# Redesigning an antibody Fv against a helix-turn-helix protein from Fastidiosibacteraceae

## The starting design

The starting design is an antibody Fv modelled against a DNA-binding helix-turn-helix (HTH) domain-containing protein from Fastidiosibacteraceae, whose sequence here may represent only one domain. All structures are computed rather than measured, and each gain or loss in binding reflects how a structure prediction model rates that variant's interface.

Target: MAATMHYKLKPDEQSAETFPLREVVRKRVQHYYKMVSQEGLNPDDVYELIMEETECPMIEATMDFTGGNQSRSARILGLNRGTFRKKLEQYNMLEAEDESPLK

Starting design: VH: QVQLVQSGAEVKKPGSSVKVSCKAFGGNFKRWLFSWVRQAPGQGLEWMGRIDTGFVERNYAQKFQGRVTLIADKSTNTAYMELSSLRSEDTAVYYCAGGRGSQTPFGMAIWGQGTMVTVSS VL: DIQMTQSPSSLSASVGDRVTITCRASQGIDKYLAWYQQKPEKAPKSLIYAASRLQSGVPSRFSGSGSGTDFTLTISSLQPEDFATYYCQQSYSNIYTFGGGTKVEIK

This is the structural model for those sequences.
């Protein structure tokens, strides 16, 4: 069903692992503008909206890869520790201490 | 810190509609994903649908497709669930529940207190 | 839709018992599994998210494990306030689904 597939590829499409990331981002942004127009709304905070949707899963995948090691994750991502920790706080992804997903 | 407060109990006749509100206090409403979950007396939890306030997207369980409409009003920080063509089996407590982001692994961290909707002739 | 099969549907236990509740998904859902506790006439309360992460304010006797299709909620030493119904829920797809619930009753 097409409506339930916006996070997953249809059976006859390329897998998410091989589909060009730039095209995924472009199509989702185009879809956002379409939905906002259909709802009669004004676009708002689009840069931060898209960056958060991209950064969160990137950080999550890296933390999974390192088994939760913040220092190693920061190095792999090319971020200094302070910047990386600030992003974890911003996205409510601090492990062990802050398990609330509300921020 | 974040709180979801729902509108009061309603009694409805079969064939009518109900619109339940869910006002959010605290948090960043425009980045929230709101789900609506109902529970008939003595039954388990039943997910009805969700609305992503950031990406302006809605997803409905097939059972409710065509009868449920989810609305988010950023100006009042209020989500709404409207269920039409009510039947007696729609008698249930209706919860709103939310969490950050449309793809968050966090599920539904905050729940409203619930709204009892009774459908009787 | 992704079906969530929860077992057992009910169990009886004594204070101090170790309680294990399982949840199986009809397809892989990675770690996108949450656990909720519900007491009579109350809203559900989030316990565990991302399969194993404890929600703020939840006692450490609660733990979650698993990934993919098989998940477990464990209460290491059951307390009087833990007698409730427990639900699992997947958030992997845009259509969320709950397990059928597990009622934990006092023996």
């Amino acid at each position: 069903m097409a409506a339930t597939m916006h996070y997953k590829l249809k059976p006859d499409e390329q897998s998410a692992e091989t589909f060009p990331l730039r095209e995924v981002v472009r199509k989702r942004v185009q879809h956002y503008y379409k939905m906002v127009s259909q709802e009669g709304l004004n676009p708002d905070d689009v840069y931060e909206l898209i960056m958060e949707e991209t950064e969160c899963p990137m950080i999550e995948a890296t933390m999974d890869f390192t088994g939760g090691n913040q220092s190693r994750s920061a190095r792999i991502l090319g971020l200094n520790r302070g910047t990386f920790r600030k992003k974890l706080e911003q996205y409510n992804m601090l492990e062990a201490e802050d398990e609330s997903p509300l921020k | 810190q974040v709180q979801l407060v729902q509108s009061g109990a309603e009694v409805k006749k079969p064939g009518s509609s109900v619109k339940v509100s869910c006002k959010a206090f605290g948090g960043n409403f425009k980045r929230w994903l709101f789900s609506w979950v109902r529970q008939a007396p003595g039954q388990g939890l039943e997910w009805m649908g969700r609305i992503d306030t950031g990406f302006v997207e809605r997803n409905y369980a097939q059972k409710f497709q065509g009868r449920v409409t989810l609305i988010a009003d950023k100006s009042t920080n209020t989500a709404y669930m409207e269920l039409s063509s009510l039947r007696s089996e729609d008698t249930a407590v209706y919860y709103c529940a939310g969490g950050r982001g449309s793809q968050t692994p966090f599920g539904m961290a905050i729940w409203g207190q619930g709204t009892m909707v009774t459908v009787s002739s | 839709d992704i079906q969530m099969t929860q077992s057992p549907s009910s169990l009886s236990a004594s204070v101090g018992d170790r309680v294990t509740i399982t949840c199986r998904a009809s397809q892989g859902i990675d770690k996108y599994l949450a656990w909720y506790q519900q007491k009579p006439e109350k809203a559900p309360k989030s316990l565990i998210y991302a399969a194993s992460r404890l929600q703020s304010g939840v006692p450490s006797r609660f733990s979650g494990s698993g990934s993919g299709t098989d998940f477990t909620l464990t209460i290491s030493s059951l307390q009087p306030e833990d007698f409730a119904t427990y639900y699992c829920q997947q958030s992997y797809s845009n259509i969320y689904t709950f397990g059928g619930g597990t009622k934990v009753e006092i023996k």

Heavy- and light-chain residues carry the prefixes H: and L:, and target residues carry none. Numbering is sequential along each chain.

The Fv sits on a largely helical, acidic surface. In CDR-H2, H:F55 rests against Y32, L49, I50 and E53, while H:V56 lies against E39 and L41. Beside them, H:E57 pairs with R28 and hydrogen-bonds to H31, and H:R58 pairs with E39. CDR-H1 forms salt bridges from H:K30 to D45 and from H:R31 to E52. In CDR-H3, H:R100 engages E52 and the Q90 backbone, and H:S102 hydrogen-bonds to E53. The light chain pairs L:K31 with D64 and L:R53 with E95.

Each variant is built on, and compared with, the working design, meaning the best one up to that point.

## H:T53→P/H:P105→R

H:T53 in CDR-H2 has no stable contact with the target, and H:P105 in CDR-H3 only grazes E60. With both replaced, predicted binding is stronger, and this variant becomes the working design.

H:R105 forms a salt bridge with D64, H:R31 gains one with D45, and H:P53 stays clear of the target. A long cationic side chain plausibly suits this acidic patch, although the proline could also help by stiffening CDR-H2.

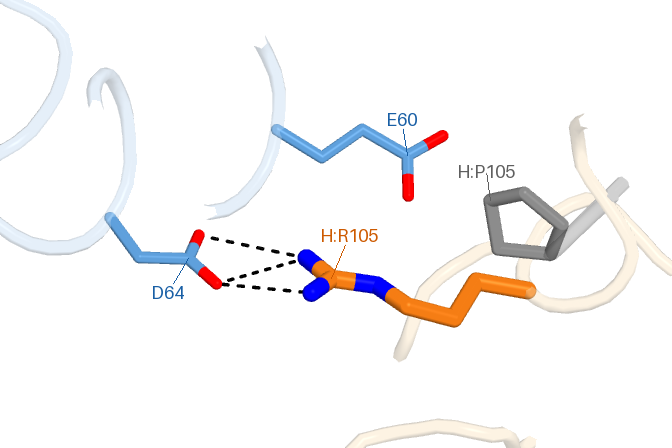
H:P105→R beside target E60 and D64, with the old side chain in gray, the new one in orange and target residues in blue. The close-ups each come from a single predicted structure, whose polar contacts are dashed; only those that persist from model to model count as bonds in the text.

## H:S102→F/L:S56→N

In the working design, H:S102 hydrogen-bonds to E52 and touches C56, while L:S56 in CDR-L2 rests against S100. The two changes leave predicted binding about the same and are not kept.

H:F102 lies against C56, P57 and E60, and L:N56 brushes A96 and E97. The pose shifts, and H:R105 loses D64. New packing may roughly offset the lost polar contacts.

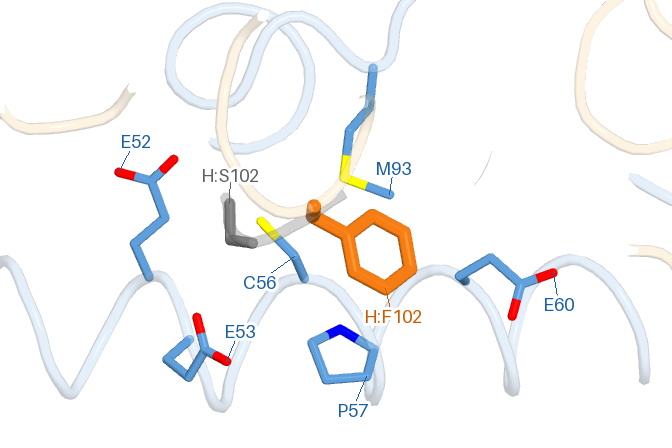
H:S102→F among target E52, E53, C56, P57 and E60.

## H:G98→P/H:F106→L

Both positions lie in CDR-H3, where H:G98 makes no lasting contact and H:F106 rests on P101 in the target's C-terminal tail. Predicted binding is much weaker for this pair.

H:P98 reaches L102, but H:L106 has no regular partner. The Fv repositions, with H:K30 losing D44 and H:R31 losing D45 and L49. Proline may distort the base of the loop, though its effect cannot be separated from the leucine's.

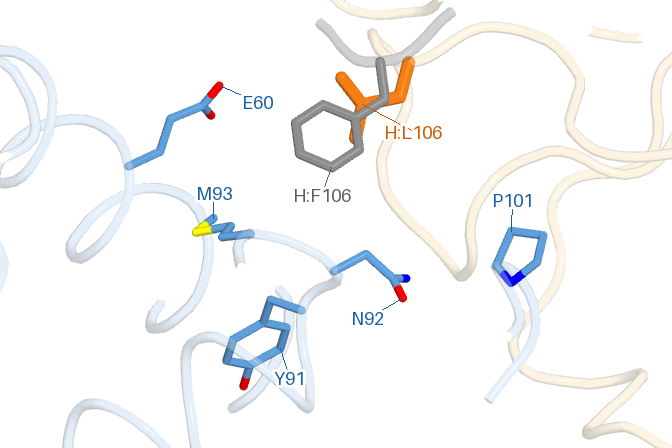
H:F106→L near target E60, N92, M93 and P101.

## H:R100→Y/H:F106→E

H:R100 pairs with E52 and hydrogen-bonds to the Q90 backbone, and H:F106 contacts P101. Substituting both weakens predicted binding.

H:Y100 lies against N92, H:E106 finds no partner, and H:S102 loses E52 as the pose moves. Removing a positive charge and adding a negative one probably suits this acidic surface poorly.

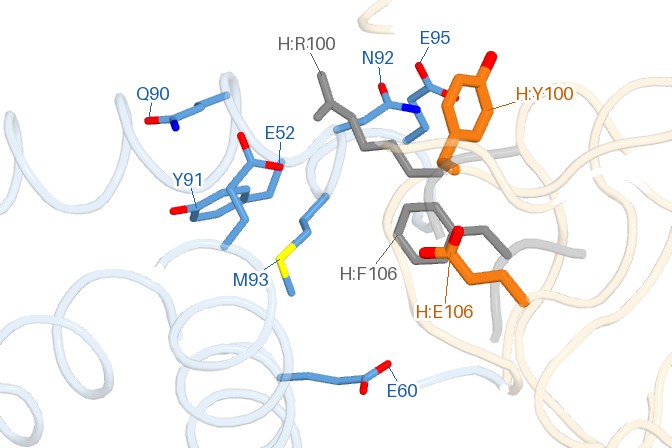
H:R100→Y/H:F106→E with target E52, E60, Q90, N92 and E95.

## H:K30→N/H:A109→L

H:K30 forms a salt bridge with D44, and H:A109 in CDR-H3 touches L102. This variant has weaker predicted binding.

H:N30 only skims D44 and L49, and H:L109 scarcely reaches N92. In the altered pose, H:K74 takes up D44 and H:R105 loses D64. The missing lysine charge, the leucine's bulk or both could be responsible.

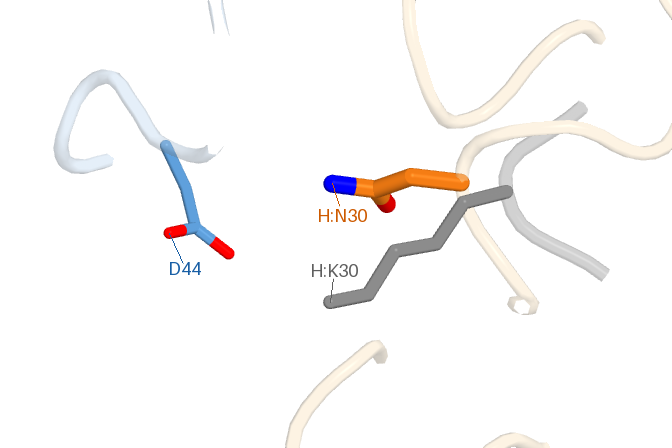
H:K30→N beside target D44.

## H:A109→L

Here the alanine that touches L102 is replaced on its own. Predicted binding again falls.

H:L109 makes no consistent contact, and the H:R31 bridge to D45 disappears. Leucine is thus unfavorable by itself, perhaps because it crowds the loop base, and the preceding result need not reflect H:K30→N.

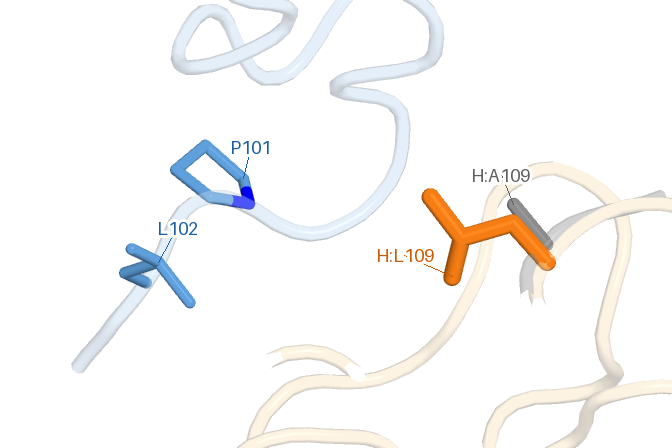
H:A109→L near target P101 and L102.

## H:R50→Y/H:G98→E

Neither H:R50 in CDR-H2 nor H:G98 has a steady partner on the target. Changing them gives weaker predicted binding.

The new side chains also stay out of contact, yet the pose changes, separating H:R100 from E52 and H:R31 from D45 and E48. The effect appears indirect, possibly arising from loop shape or a more negative net charge.

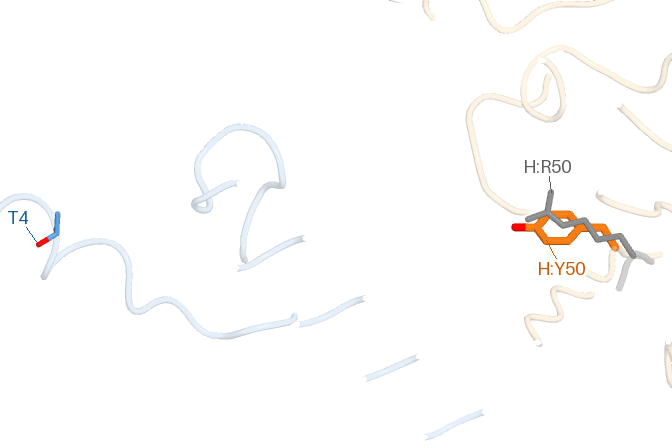
H:R50→Y with target T4.

## H:I110→E/L:Y49→H

H:I110 in CDR-H3 and the framework residue L:Y49 lie against the target's tail, at L102 and P101 respectively. The variant is predicted to bind more weakly.

Both contacts vanish: H:E110 has no partner, and L:H49 merely brushes N92. The Fv shifts and H:R105 parts from D64. More polar side chains may hold this nonpolar stretch less well.

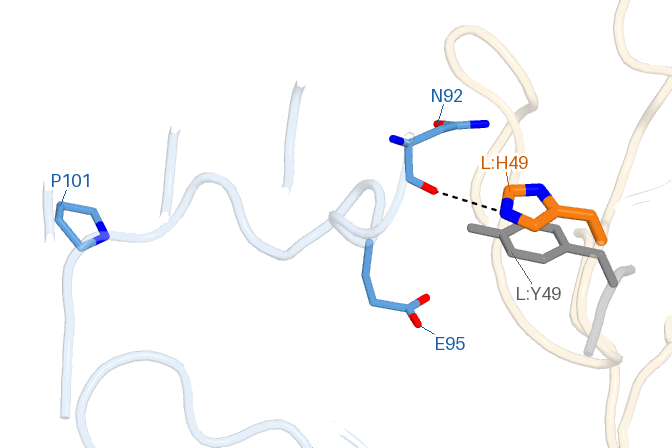
L:Y49→H near target N92, E95 and P101.

## H:R31→L/H:V56→S

H:R31 bridges D45 and E52 while lying against E48 and L49, and H:V56 fits against M35, E39 and L41. Predicted binding drops sharply when both are replaced.

H:L31 still touches E48, L49 and E52 but cannot form salt bridges, and H:S56 makes only glancing contacts. H:K30 also loses D44. The likely cause is a double mismatch, with a nonpolar group among carboxylates and a small polar one on a largely nonpolar patch.

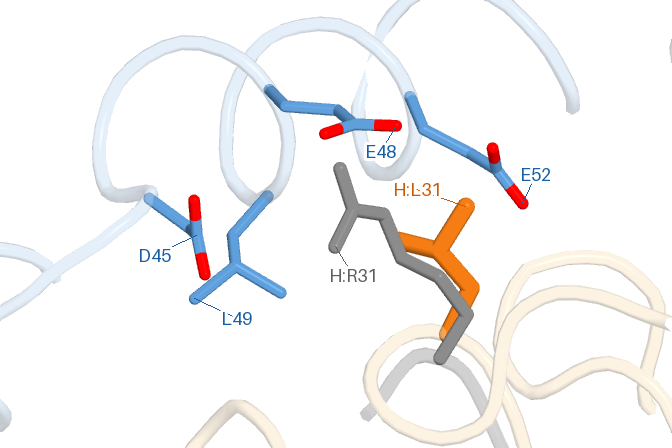
H:R31→L among target D45, E48, L49 and E52.

## H:F55→T/H:R100→Q

H:F55 sits on L49, I50 and E53, while H:R100 holds E52 and the Q90 backbone. Together, these changes make predicted binding far weaker.

The model cannot place this Fv with confidence, so no new contacts can be described. Losing an aromatic anchor and a salt bridge at once may leave too little to fix its orientation.

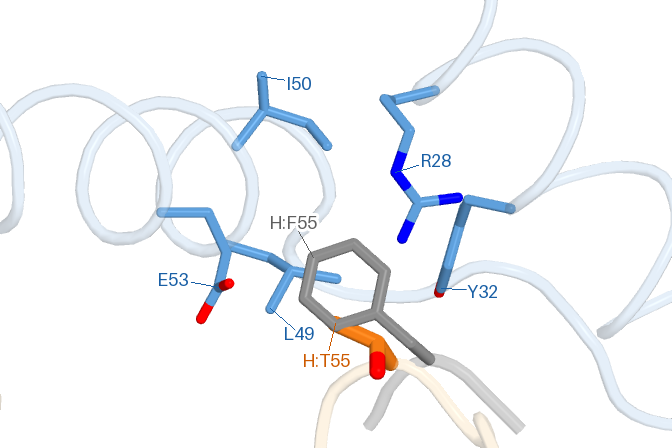
H:F55→T with target R28, Y32, L49, I50 and E53.

## H:F55→V

This change alone exchanges the ring on L49, I50 and E53 for a smaller nonpolar group. The loss in predicted binding is large.

H:V55 keeps L49 and E53 but no longer reaches I50. The pose shifts, bringing H:D52 close to the like-charged E53 and breaking the bridges from H:R31 to D45 and H:R105 to D64. Hydrophobicity alone seems insufficient, and the ring's size and shape probably matter.

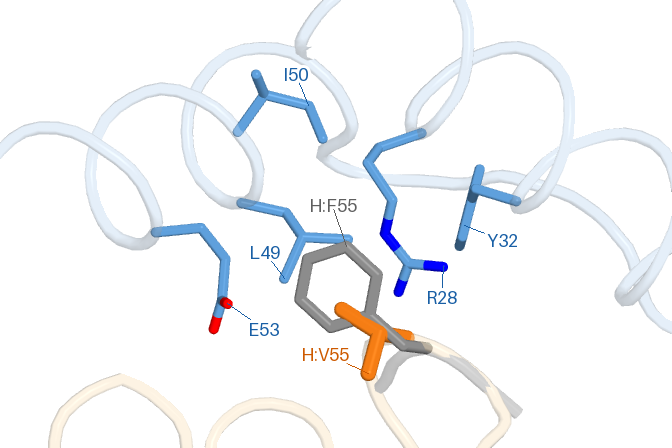
H:F55→V with target Y32, L49, I50 and E53.

## H:R31→Q/H:I110→M

H:R31 pairs with D45 and E52, and H:I110 touches L102. Weaker predicted binding follows their replacement.

H:Q31 hydrogen-bonds to E48 and E52, H:M110 makes no lasting contact, and L:R53 loses E95. Neutral hydrogen bonds may be a poor substitute for salt bridges, but the methionine could contribute too.

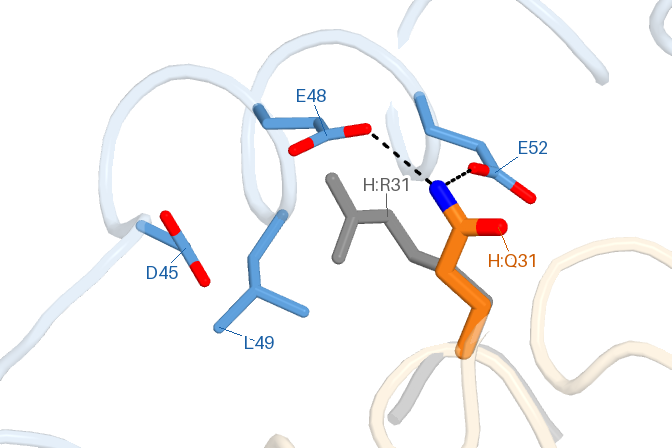
H:R31→Q, made alongside H:I110→M, among target D45, E48, L49 and E52.

## H:R58→Y/H:G98→P

H:R58 forms a salt bridge with E39, whereas H:G98 has no regular contact. This combination lowers predicted binding.

H:Y58 hardly reaches E39, H:P98 stays off the target, and H:R31 loses D45. The broken E39 bridge is a plausible cause, but every variant replacing H:G98 has fared worse, so the proline may share responsibility.

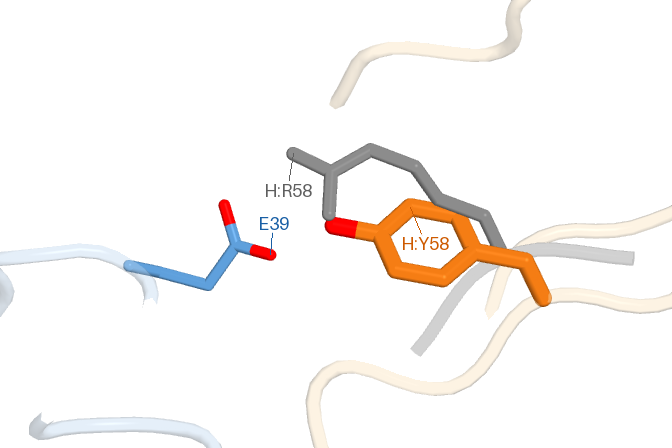
H:R58→Y beside target E39.

## H:Q103→Y

H:Q103 in CDR-H3 lies against C56 and Y91 and hydrogen-bonds to the Y91 backbone. With tyrosine here, predicted binding is weaker.

H:Y103 preserves these contacts, so they do not explain the result. Its neighbor H:S102 loses E52, however, and H:R31 exchanges its D45 bridge for one with E48, suggesting that the ring disturbs the surrounding fit.

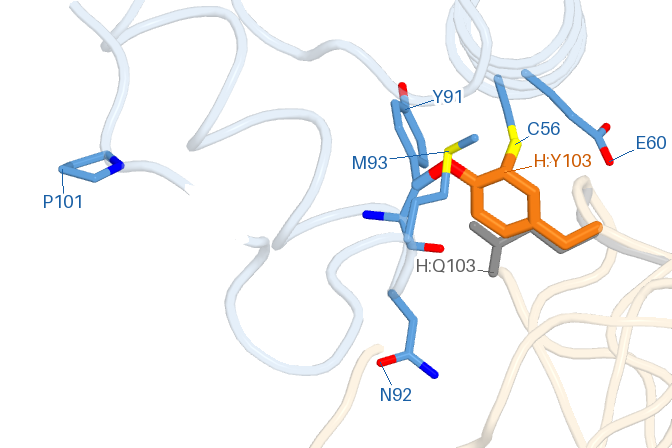
H:Q103→Y near target C56, Y91, N92 and M93.

## H:R31→Q

The arginine bridging D45 and E52 now becomes glutamine with no accompanying change. Predicted binding declines.

H:Q31 retains only a hydrogen bond to E52, and L:R53 again loses E95. Since both glutamine variants and the leucine variant fare worse, positive charge appears to matter at this position.

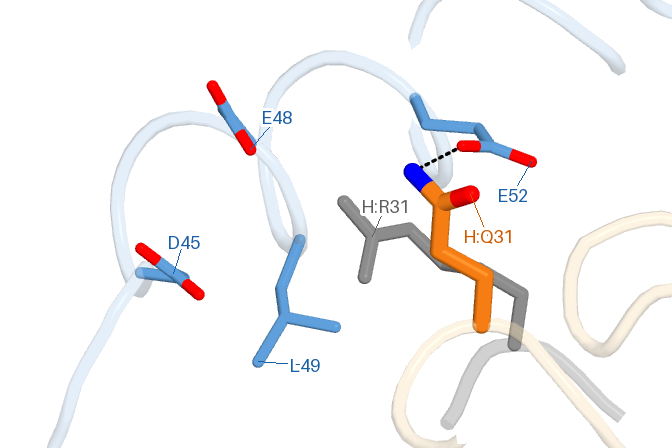
H:R31→Q alone among target D45, E48, L49 and E52.

## H:F106→R

Arginine replaces the CDR-H3 phenylalanine that rests on P101. Predicted binding strengthens, and the change joins the working design.

H:R106 only brushes N92 and M93 and forms no salt bridge, so its own contacts do not explain the gain. Nearby, H:R100 now lies against Y91 and H:Q103 against M93. The loop may seat better, and the added charge may complement the acidic target at longer range.

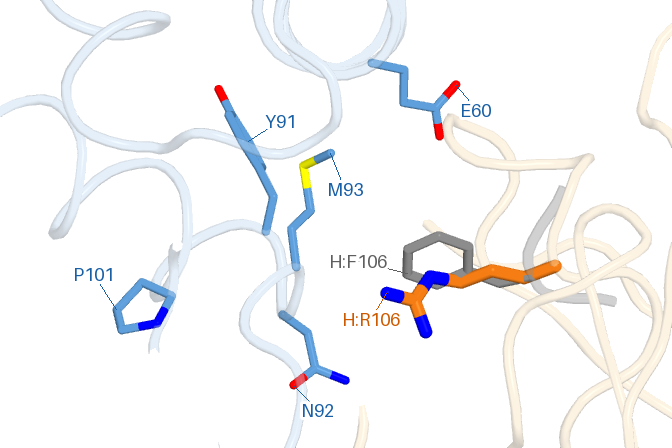
H:F106→R near target E60, Y91, N92, M93 and P101.

## H:G54→P/H:R106→W

H:G54 in CDR-H2 lightly touches Y32 and L49, as H:R106 does N92 and M93. Replacing the two leaves predicted binding much weaker.

H:P54 settles against L49 and H:W106 against N92, but the pose moves: H:R31 loses D45, H:R100 loses Y91 and H:S102 loses its hydrogen bond to E52. Proline may strain the turn carrying H:F55, while tryptophan removes a favorable charge. Their shares are unresolved.

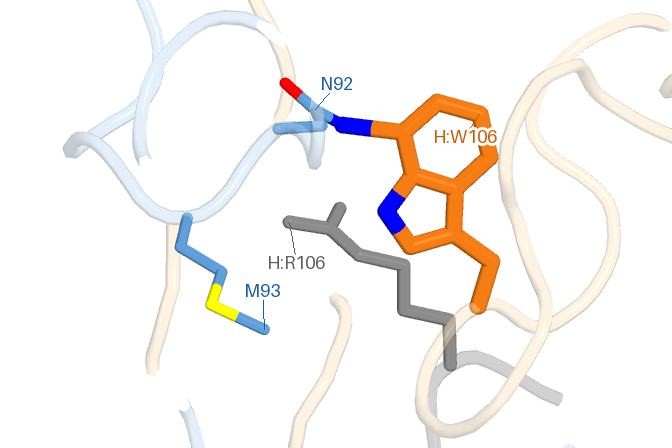
H:R106→W beside target N92 and M93.

## The final design

The best design overall carries H:T53→P/H:P105→R/H:F106→R. Its predicted binding is much stronger than that of the starting design, although the modelled interface is only moderately confident.

Final design: VH: QVQLVQSGAEVKKPGSSVKVSCKAFGGNFKRWLFSWVRQAPGQGLEWMGRIDPGFVERNYAQKFQGRVTLIADKSTNTAYMELSSLRSEDTAVYYCAGGRGSQTRRGMAIWGQGTMVTVSS VL: DIQMTQSPSSLSASVGDRVTITCRASQGIDKYLAWYQQKPEKAPKSLIYAASRLQSGVPSRFSGSGSGTDFTLTISSLQPEDFATYYCQQSYSNIYTFGGGTKVEIK

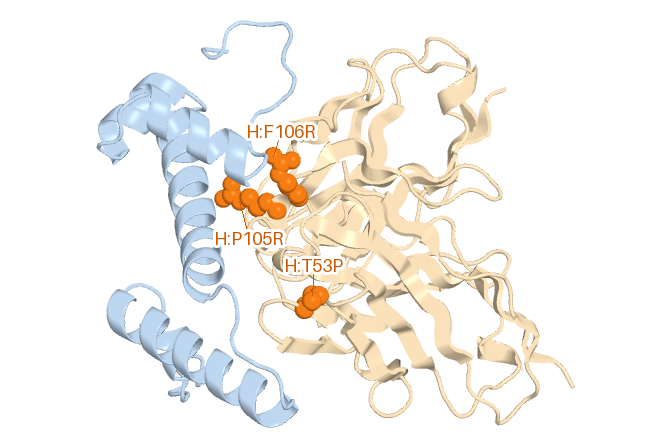
The final complex, with the target in pale blue, the binder in pale orange and side chains that differ from the start as orange spheres.

## What the target wants from a binder

The predictions favor a nonpolar anchor surrounded by positive charge. The anchor is the aromatic ring of H:F55 on L49, I50 and E53, with H:V56 covering M35, E39 and L41 beside it.

Among the charges, single changes support arginine at H:R31, which bridges D45 and E52, and at H:R106, near N92 and M93. Evidence for H:R105 with D64, H:R100 with E52, H:R58 with E39 and H:K30 with D44 and D45 is less direct, because each was changed only in combination. The pairs of H:E57 with R28 and L:R53 with E95 remain in the final model but were never tested.

In CDR-H3, the predictions favor glutamine over tyrosine at H:Q103 and alanine over leucine at H:A109. They argue against shrinking the aromatic anchor or neutralizing H:R31. More tentatively, since these changes came in pairs, they disfavor adding glutamate to CDR-H3 and replacing the glycines H:G54 and H:G98.